# A nanobody against a Leptospira OmpA family protein

The target, an OmpA family protein from Leptospira, possibly a single domain of it: MLASLEGKRFQIEGHTDDTPTGIKGYTNWELASSRALNVLHTMIKAGMPEERISAASMGASRPALPNTSPENRSANRRIEIVIVPDLTNLPGMEELKKYSN

The starting nanobody, numbered sequentially like the target: QVQLQESGGGLVQPGGSLRLSCAASGSIPSDNTMGWYRQTPGNQRELVATITTGGKAEYADSLKGRFTISRENAENTVYLQMNSLKPEDTAIYYCKYPYRLYDYIYIVYWGQGTQVTVSS

The predicted pose of the binder on its target:
């Protein structure tokens, strides 16, 4: 597990659909930021080195699918972890949770 | 880990056709969605098409039915058939694999890109 993450950097990107939050002064940029930061904090608490991880908000600006159906909007409400190429071969830490649901 | 390899790009005249391929290898889950994106210098990557394991395709509105995405599940390969190519289709085309890690959280893999150039 650790060897697969060795030396890699991760950016946690928050994404929303195009539905307004309905909260004055709190846009989809804020919502995506909050979700990305929650994932970032969870990963740091699980041992991810702080220098290897960052968070960013994309708001609704980068849909994975057109926002033309409820199903597509649900798919756009997501977190993407972008793996940056190894800068060094430093050990990484485990992800939030192993996949297999 | 997932590795993606794009191929099929090249130089083509306006009105021509190209077929791009993206082969995925490594630890590939049986249920996945793959897609094609493109990028011109100075701009962000934009969605071209996606396809689910079940064959459901989605396209960017601007393509006017000129592009068709398909997949061969036995080979974990996704194809983009590009017809009636125009100079504005000139871009680096990237394969994207959003690997579902947990719930709404994905690890995103990108291919290296393949250049498509449409010019007379």
């Amino acid at each position: 597990m650790l060897a697969s993450l060795e030396g890699k950097r991760f950016q946690i990107e928050g994404h929303t659909d195009d539905t307004p939050t309905g909260i004055k002064g709190y846009t989809n940029w804020e919502l995506a930021s909050s979700r990305a930061l929650n994932v970032l904090h969870t990963m740091i608490k699980a041992g991810m080195p702080e220098e290897r991880i960052s968070a960013a908000s994309m708001g609704a600006s980068r849909p994975a699918l057109p926002n033309t159906s409820p199903e597509n909007r649900s798919a756009n409400r997501r977190i993407e972890i972008v793996i940056v190429p190894d800068l060094t071969n430093l050990p990484g830490m485990e992800e939030l949770k192993k996949y297999s649901n | 880990q997932v590795q993606l390899q794009e191929s099929g790009g090249g130089l083509v005249q306006p009105g021509g056709s190209l077929r791009l391929s993206c082969a995925a290898s490594g630890s590939i889950p049986s249920d996945n969605t793959m897609g094609w994106y493109r990028q011109t210098p100075g701009n962000q990557r934009e969605l071209v098409a996606t396809i689910t394991t079940g064959g459901k395709a989605e396209y960017a509105d601007s393509l006017k039915g000129r592009f068709t995405i398909s997949r061969e599940n036995a080979e974990n390969t996704v194809y983009l058939q590009m017809n009636s190519l125009k100079p504005e289709d000139t871009a680096i085309y990237y394969c994207k694999y959003p690997y579902r890690l947990y719930d709404y959280i994905y690890i995103v893999y990108w291919g290296q890109g393949t250049q498509v150039t449409v010019s007379s």

All structures and outcomes here are model predictions, and none has been tested in the laboratory.

## CDR3 and the target's strand

The first round made Y104F in the nanobody's CDR3. Y104 lay against the target's R78 and I79, with a backbone hydrogen bond to I79. The mutation was computed to be about neutral, so the starting design remained the reference, the best design so far. Phenylalanine kept the same contacts, suggesting that the tyrosine hydroxyl added little.

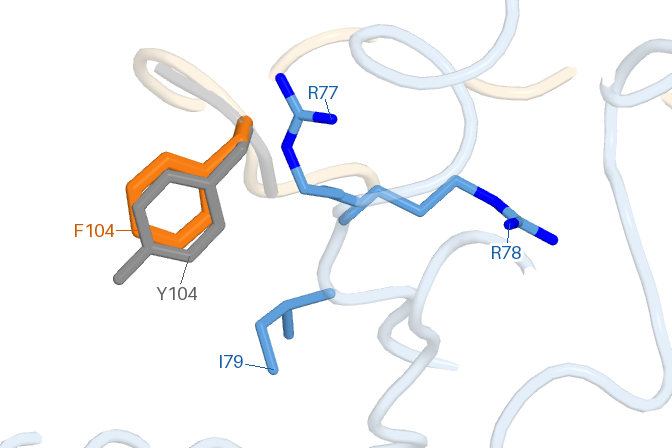
Y104F beside the target's R77, R78 and I79, with the old side chain gray, the new one orange and target residues blue. Only one of the repeated predictions is pictured each time, with dashes for its possible hydrogen bonds; some don't hold up in repeat predictions, and the text doesn't count them.

Round two combined Y59L+D103E+Y106K+Y109V. In CDR2, Y59 grazed the target's P66. In CDR3, D103 had no lasting partner, Y109 rested on I83, and Y106 lay against R78 while its backbone bonded to I79 and I81. This set was expected to reduce affinity. K106 kept the backbone bonds but lost the R78 packing, V109 only brushed I83, and neither L59 nor E103 held a contact. The nanobody's T50 also left the target's L65. Thinner packing probably mattered, though no single mutation could be blamed.

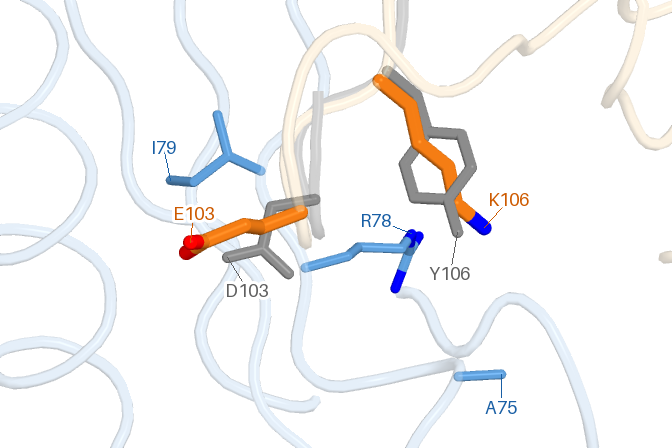
Y106K and D103E, with the target's A75, R78 and I79.

Next came K96R, at the base of CDR3. K96 formed a salt bridge with the target's E80, close to the like charge of R78. The swap was computed to be unfavorable. Arginine retained both relationships, so the contacts did not explain the loss. Perhaps its broader charged group fitted less easily beside another arginine.

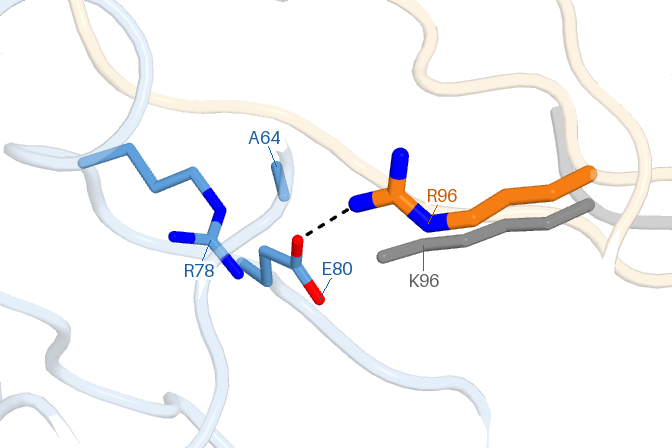
K96R, with the target's A64, R78 and E80.

Round four, K96F, replaced that same E80 partner with an aromatic ring. Affinity was expected to fall sharply, and the nanobody could no longer be placed reliably on the target. Phenylalanine cannot form a salt bridge, and it may have left the charge of E80 poorly compensated.

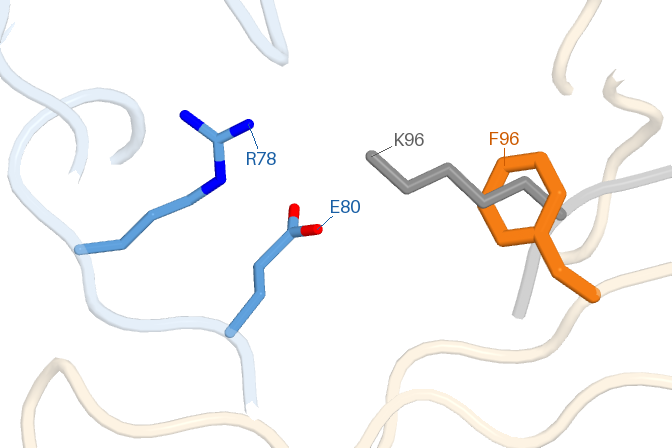
K96F beside the target's R78 and E80.

Round five turned to V108Y. The nanobody's V108 sat against the target's E80 and made a backbone hydrogen bond to I81. This mutation was computed to be strongly unfavorable, and no dependable complex emerged. Valine is compact and suits an extended strand, whereas a large ring may have kept the backbones from pairing.

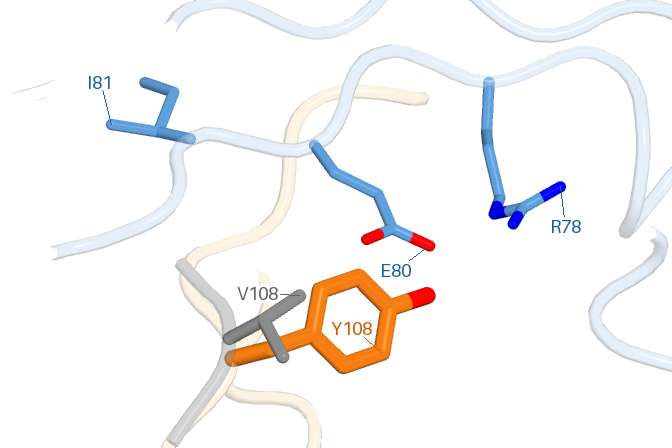
V108Y, with the target's R78, E80 and I81.

In round six, K96D+Y104F+I105M+Y106K altered the E80 salt bridge, the two tyrosines lying against R78, and I105, which touched the target's I79 and I81. A large reduction in affinity was expected, and the binding arrangement became uncertain. Aspartate would face E80 with a like charge, a plausible cause, but the combination left each mutation's share unknown.

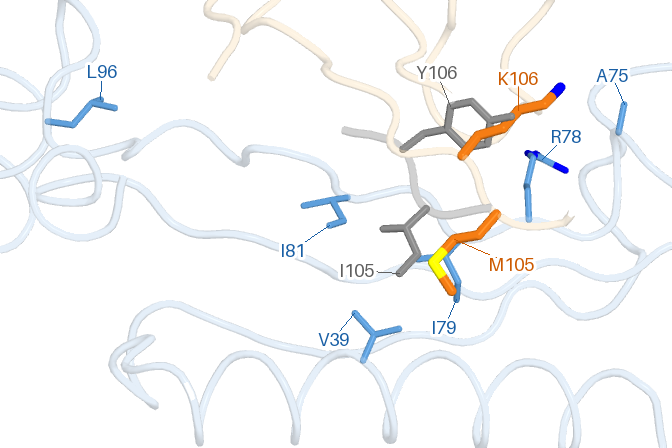
Y106K and I105M, with the target's V39, A75, R78, I79, I81 and L96.

Round seven tried K96L, exchanging the lysine that paired with E80 for a branched hydrocarbon. It was computed to be highly unfavorable, with no trustworthy placement of the nanobody. Leucine had now fared like phenylalanine, which pointed to the missing charge more than to ring bulk. The arginine result suggested that shape mattered as well.

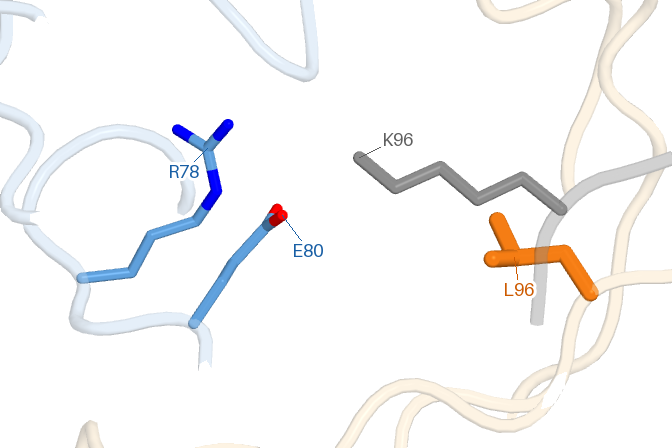
K96L beside the target's R78 and E80.

Round eight brought Y99H+D103Y+Y104F+Y106V. The nanobody's Y99 and D103 had no persistent contacts, while Y104 and Y106 touched the target's R78 and bonded to its strand. Together the mutations were expected to reduce affinity greatly. The complex was too uncertain for contacts to be read. Since Y104F had been neutral alone, suspicion fell on the others, perhaps on the loss of the Y106 ring or an altered loop shape.

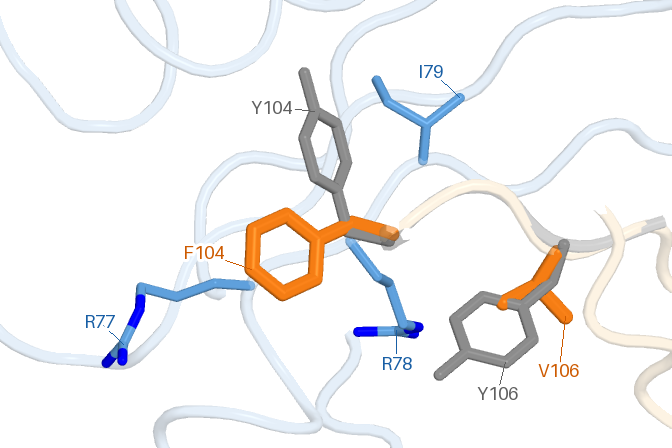
Y106V and Y104F, with the target's R77, R78 and I79.

With V108F, round nine revisited the valine lying against the target's E80 and bonded to I81. The computed effect was strongly unfavorable, and the model found no convincing way to dock the variant. Phenylalanine behaved like tyrosine, so the likely difficulty was the ring's bulk rather than the hydroxyl.

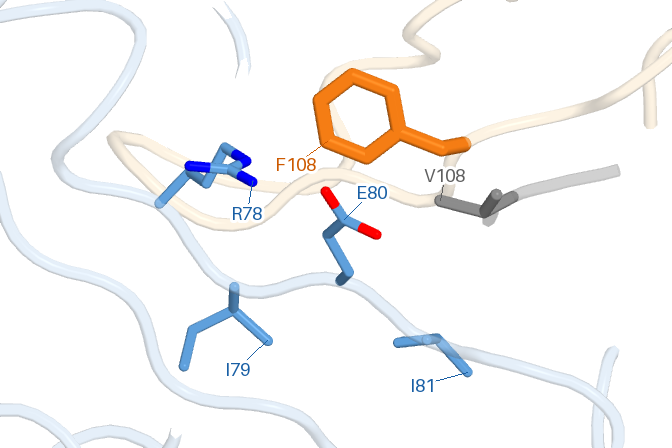
V108F, with the target's R78, I79, E80 and I81.

Round ten tested D103E alone, at a position with no regular target partner. Affinity was expected to stay about the same, and the starting design was still the reference. Glutamate found no partner either, although the framework's Q44 stopped packing against the target's R62. This made D103E an unlikely sole cause of the loss in round two.

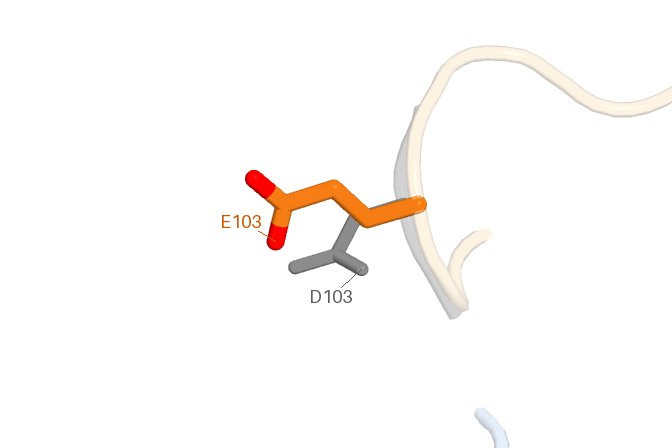
D103E, with no target residue near enough to be drawn.

## CDR1, CDR2 and the target's loop

Round eleven introduced P29V+T33I in CDR1 and T52S+G54S in CDR2, as one set. None of the original residues consistently touched the target. The set was computed to be favorable and became the new reference.

The nanobody shifted on the target. I33 now met the target's L65, as did the framework's L47, while Q44 lost its hydrogen bond and packing with R62. V29, S52 and S54 made no lasting contacts. Replacing polar threonine with isoleucine plausibly gave the target's leucine a better hydrophobic partner, but T33I was never tested alone, and the others could have helped by reshaping the loops.

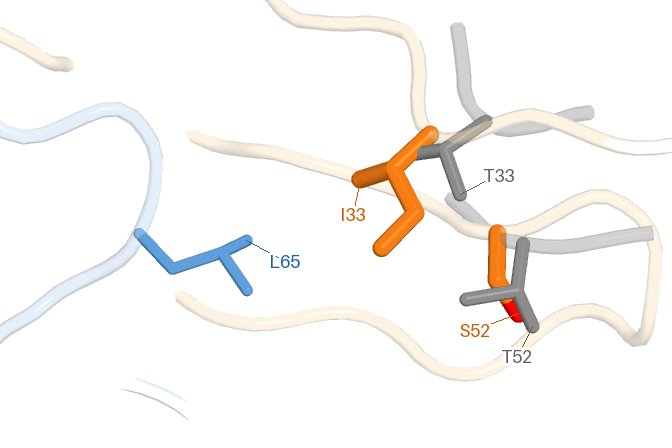
T33I and T52S, with the target's L65.

## CDR3 and its surroundings

On that new reference, round twelve made Y59A+L101F+Y102Q+Y104F. Y59 brushed the target's P66, L101 and Y102 had no stable partners, and Y104 touched R78 and I79. The combination was expected to reduce affinity. F101 reached the target's M1, A59 still grazed P66, and Q102 remained free. F104 held on to I79 but lost R78. Gaining a contact had evidently not been enough, and the cause could not be assigned to one mutation.

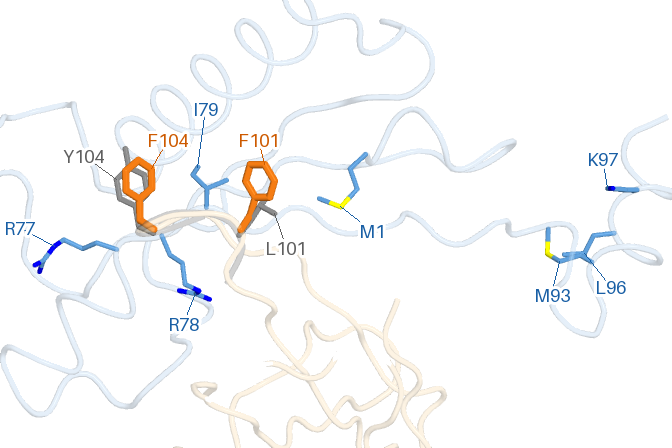
Y104F and L101F, with the target's M1, R77, R78, I79, M93, L96 and K97.

Round thirteen, V108E, put an acid in place of the valine next to the target's E80. It was computed to be very unfavorable, leaving no credible bound arrangement. Repulsion from E80 was a likely contributor. Glutamate is also longer than valine, so all the single mutations here were consistent with a site that preferred a compact, nonpolar side chain.

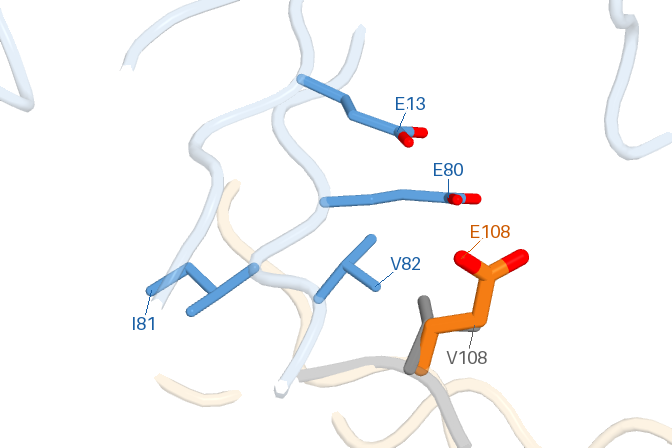
V108E, with the target's E13, E80, I81 and V82.

Round fourteen took I105M on its own. The nanobody's I105 nestled against the target's I79 and I81. This mutation was expected to enhance affinity, and it was carried into the reference. Methionine kept both partners, and the framework's Y37 and W110 gained contact with the target's R62. A flexible, unbranched hydrophobic chain may have fitted the isoleucines better and let the nanobody settle. The result also suggested that I105M had not driven the loss in round six.

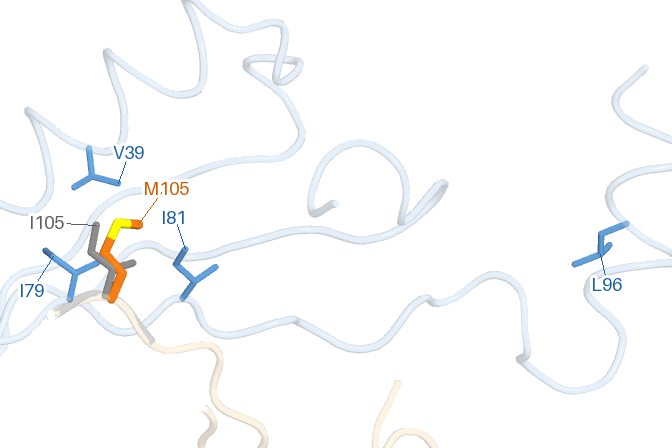
I105M, with the target's V39, I79, I81 and L96.

For round fifteen, the mutations were Y99L+Y106R+V108S+Y109S. Y99 was not a regular contact, but Y106, V108 and Y109 lay along the target's strand, against R78, E80 and I83 respectively. Affinity was expected to drop steeply, and the model could not settle on a complex. The serines would remove hydrophobic surface, and R106 would bring a positive charge toward R78. Either or both could have contributed.

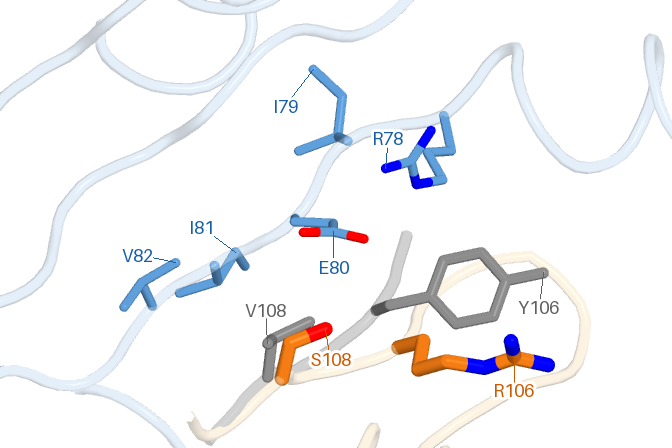
Y106R and V108S, overlaid on the reference pose, with the target's R78, I79, E80, I81 and V82.

Round sixteen combined I33L+Y99F+L101A+Y104H. In the reference, I33 touched the target's L65, Y99 had no partner, L101 skimmed I81, and Y104 made its backbone bond to I79. The computed result was unfavorable.

L33 still met L65, while F99 and A101 made no lasting contacts. H104 kept the I79 bond, touched the target's S74, and added hydrogen bonds to the backbone of S74 and R77. However, the nanobody's Y37 and W110 lost R62, and Y37 lost a hydrogen bond to the backbone of P63. Those framework losses may have outweighed the new bonds, though the responsible mutation was not isolated.

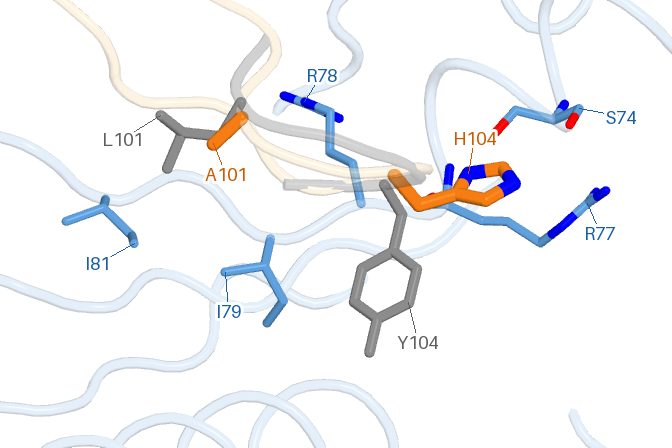
Y104H and L101A, with the target's S74, R77, R78, I79 and I81.

Round seventeen made P98S, at a CDR3 proline with no sustained target contact. It was computed to be favorable and became the reference. Serine did not engage the target either. Elsewhere, the nanobody's Q1 gained a hydrogen bond to the target's K8, and Q44 gained one to S61. E58 moved from P66 to L65, while I33 and T50 left L65. The effect was presumably indirect: removing proline's backbone constraint may have allowed CDR3 and the framework to seat differently.

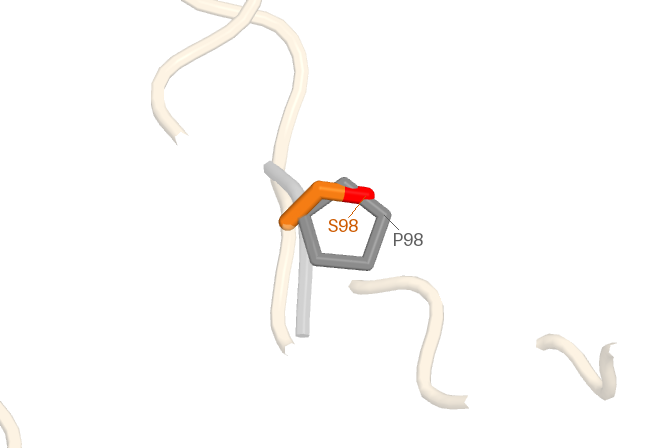
P98S, with no target residue close enough to appear.

## The whole interface

That last reference was the best design overall. It carried P29V+T33I+T52S+G54S+P98S+I105M, had a confidently modelled interface, and was expected to have much higher affinity than the start.

Its sequence: QVQLQESGGGLVQPGGSLRLSCAASGSIVSDNIMGWYRQTPGNQRELVATISTSGKAEYADSLKGRFTISRENAENTVYLQMNSLKPEDTAIYYCKYSYRLYDYMYIVYWGQGTQVTVSS

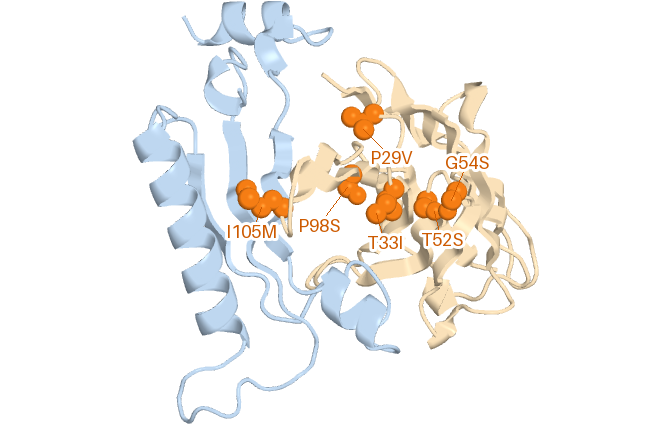
The final complex, with the target pale blue, the nanobody pale orange and the side chains that differ from the start as orange spheres.

What the predictions favored was a CDR3 running alongside the target's strand from R78 to I83. The nanobody's Y104, Y106 and V108 supplied backbone hydrogen bonds to I79, I81 and I83. Hydrophobic side chains completed the fit, with M105 against I79 and I81, I107 against L2, I81 and I83, and Y109 against I83. Methionine was preferred to isoleucine at 105, and position 104 tolerated phenylalanine in the starting design. Keeping the Y106 ring against R78 looked prudent, although it was only ever replaced in combinations, as was Y109.

The clearest computed preferences surrounded the target's E80: lysine at nanobody position 96 for the salt bridge, and compact valine at 108. The substitutions to avoid were hydrophobic residues or even arginine at 96, and rings or glutamate at 108.

The target's loop from S61 to P66 offered a second patch, met by the nanobody's Y37, Q44, L47 and E58. There the predictions favored nonpolar surface against L65 and P66 and hydrogen-bonding side chains toward S61 and the P63 backbone. They also favored serine over proline at nanobody position 98, which seemed to help the whole interface fit without itself holding on to the target.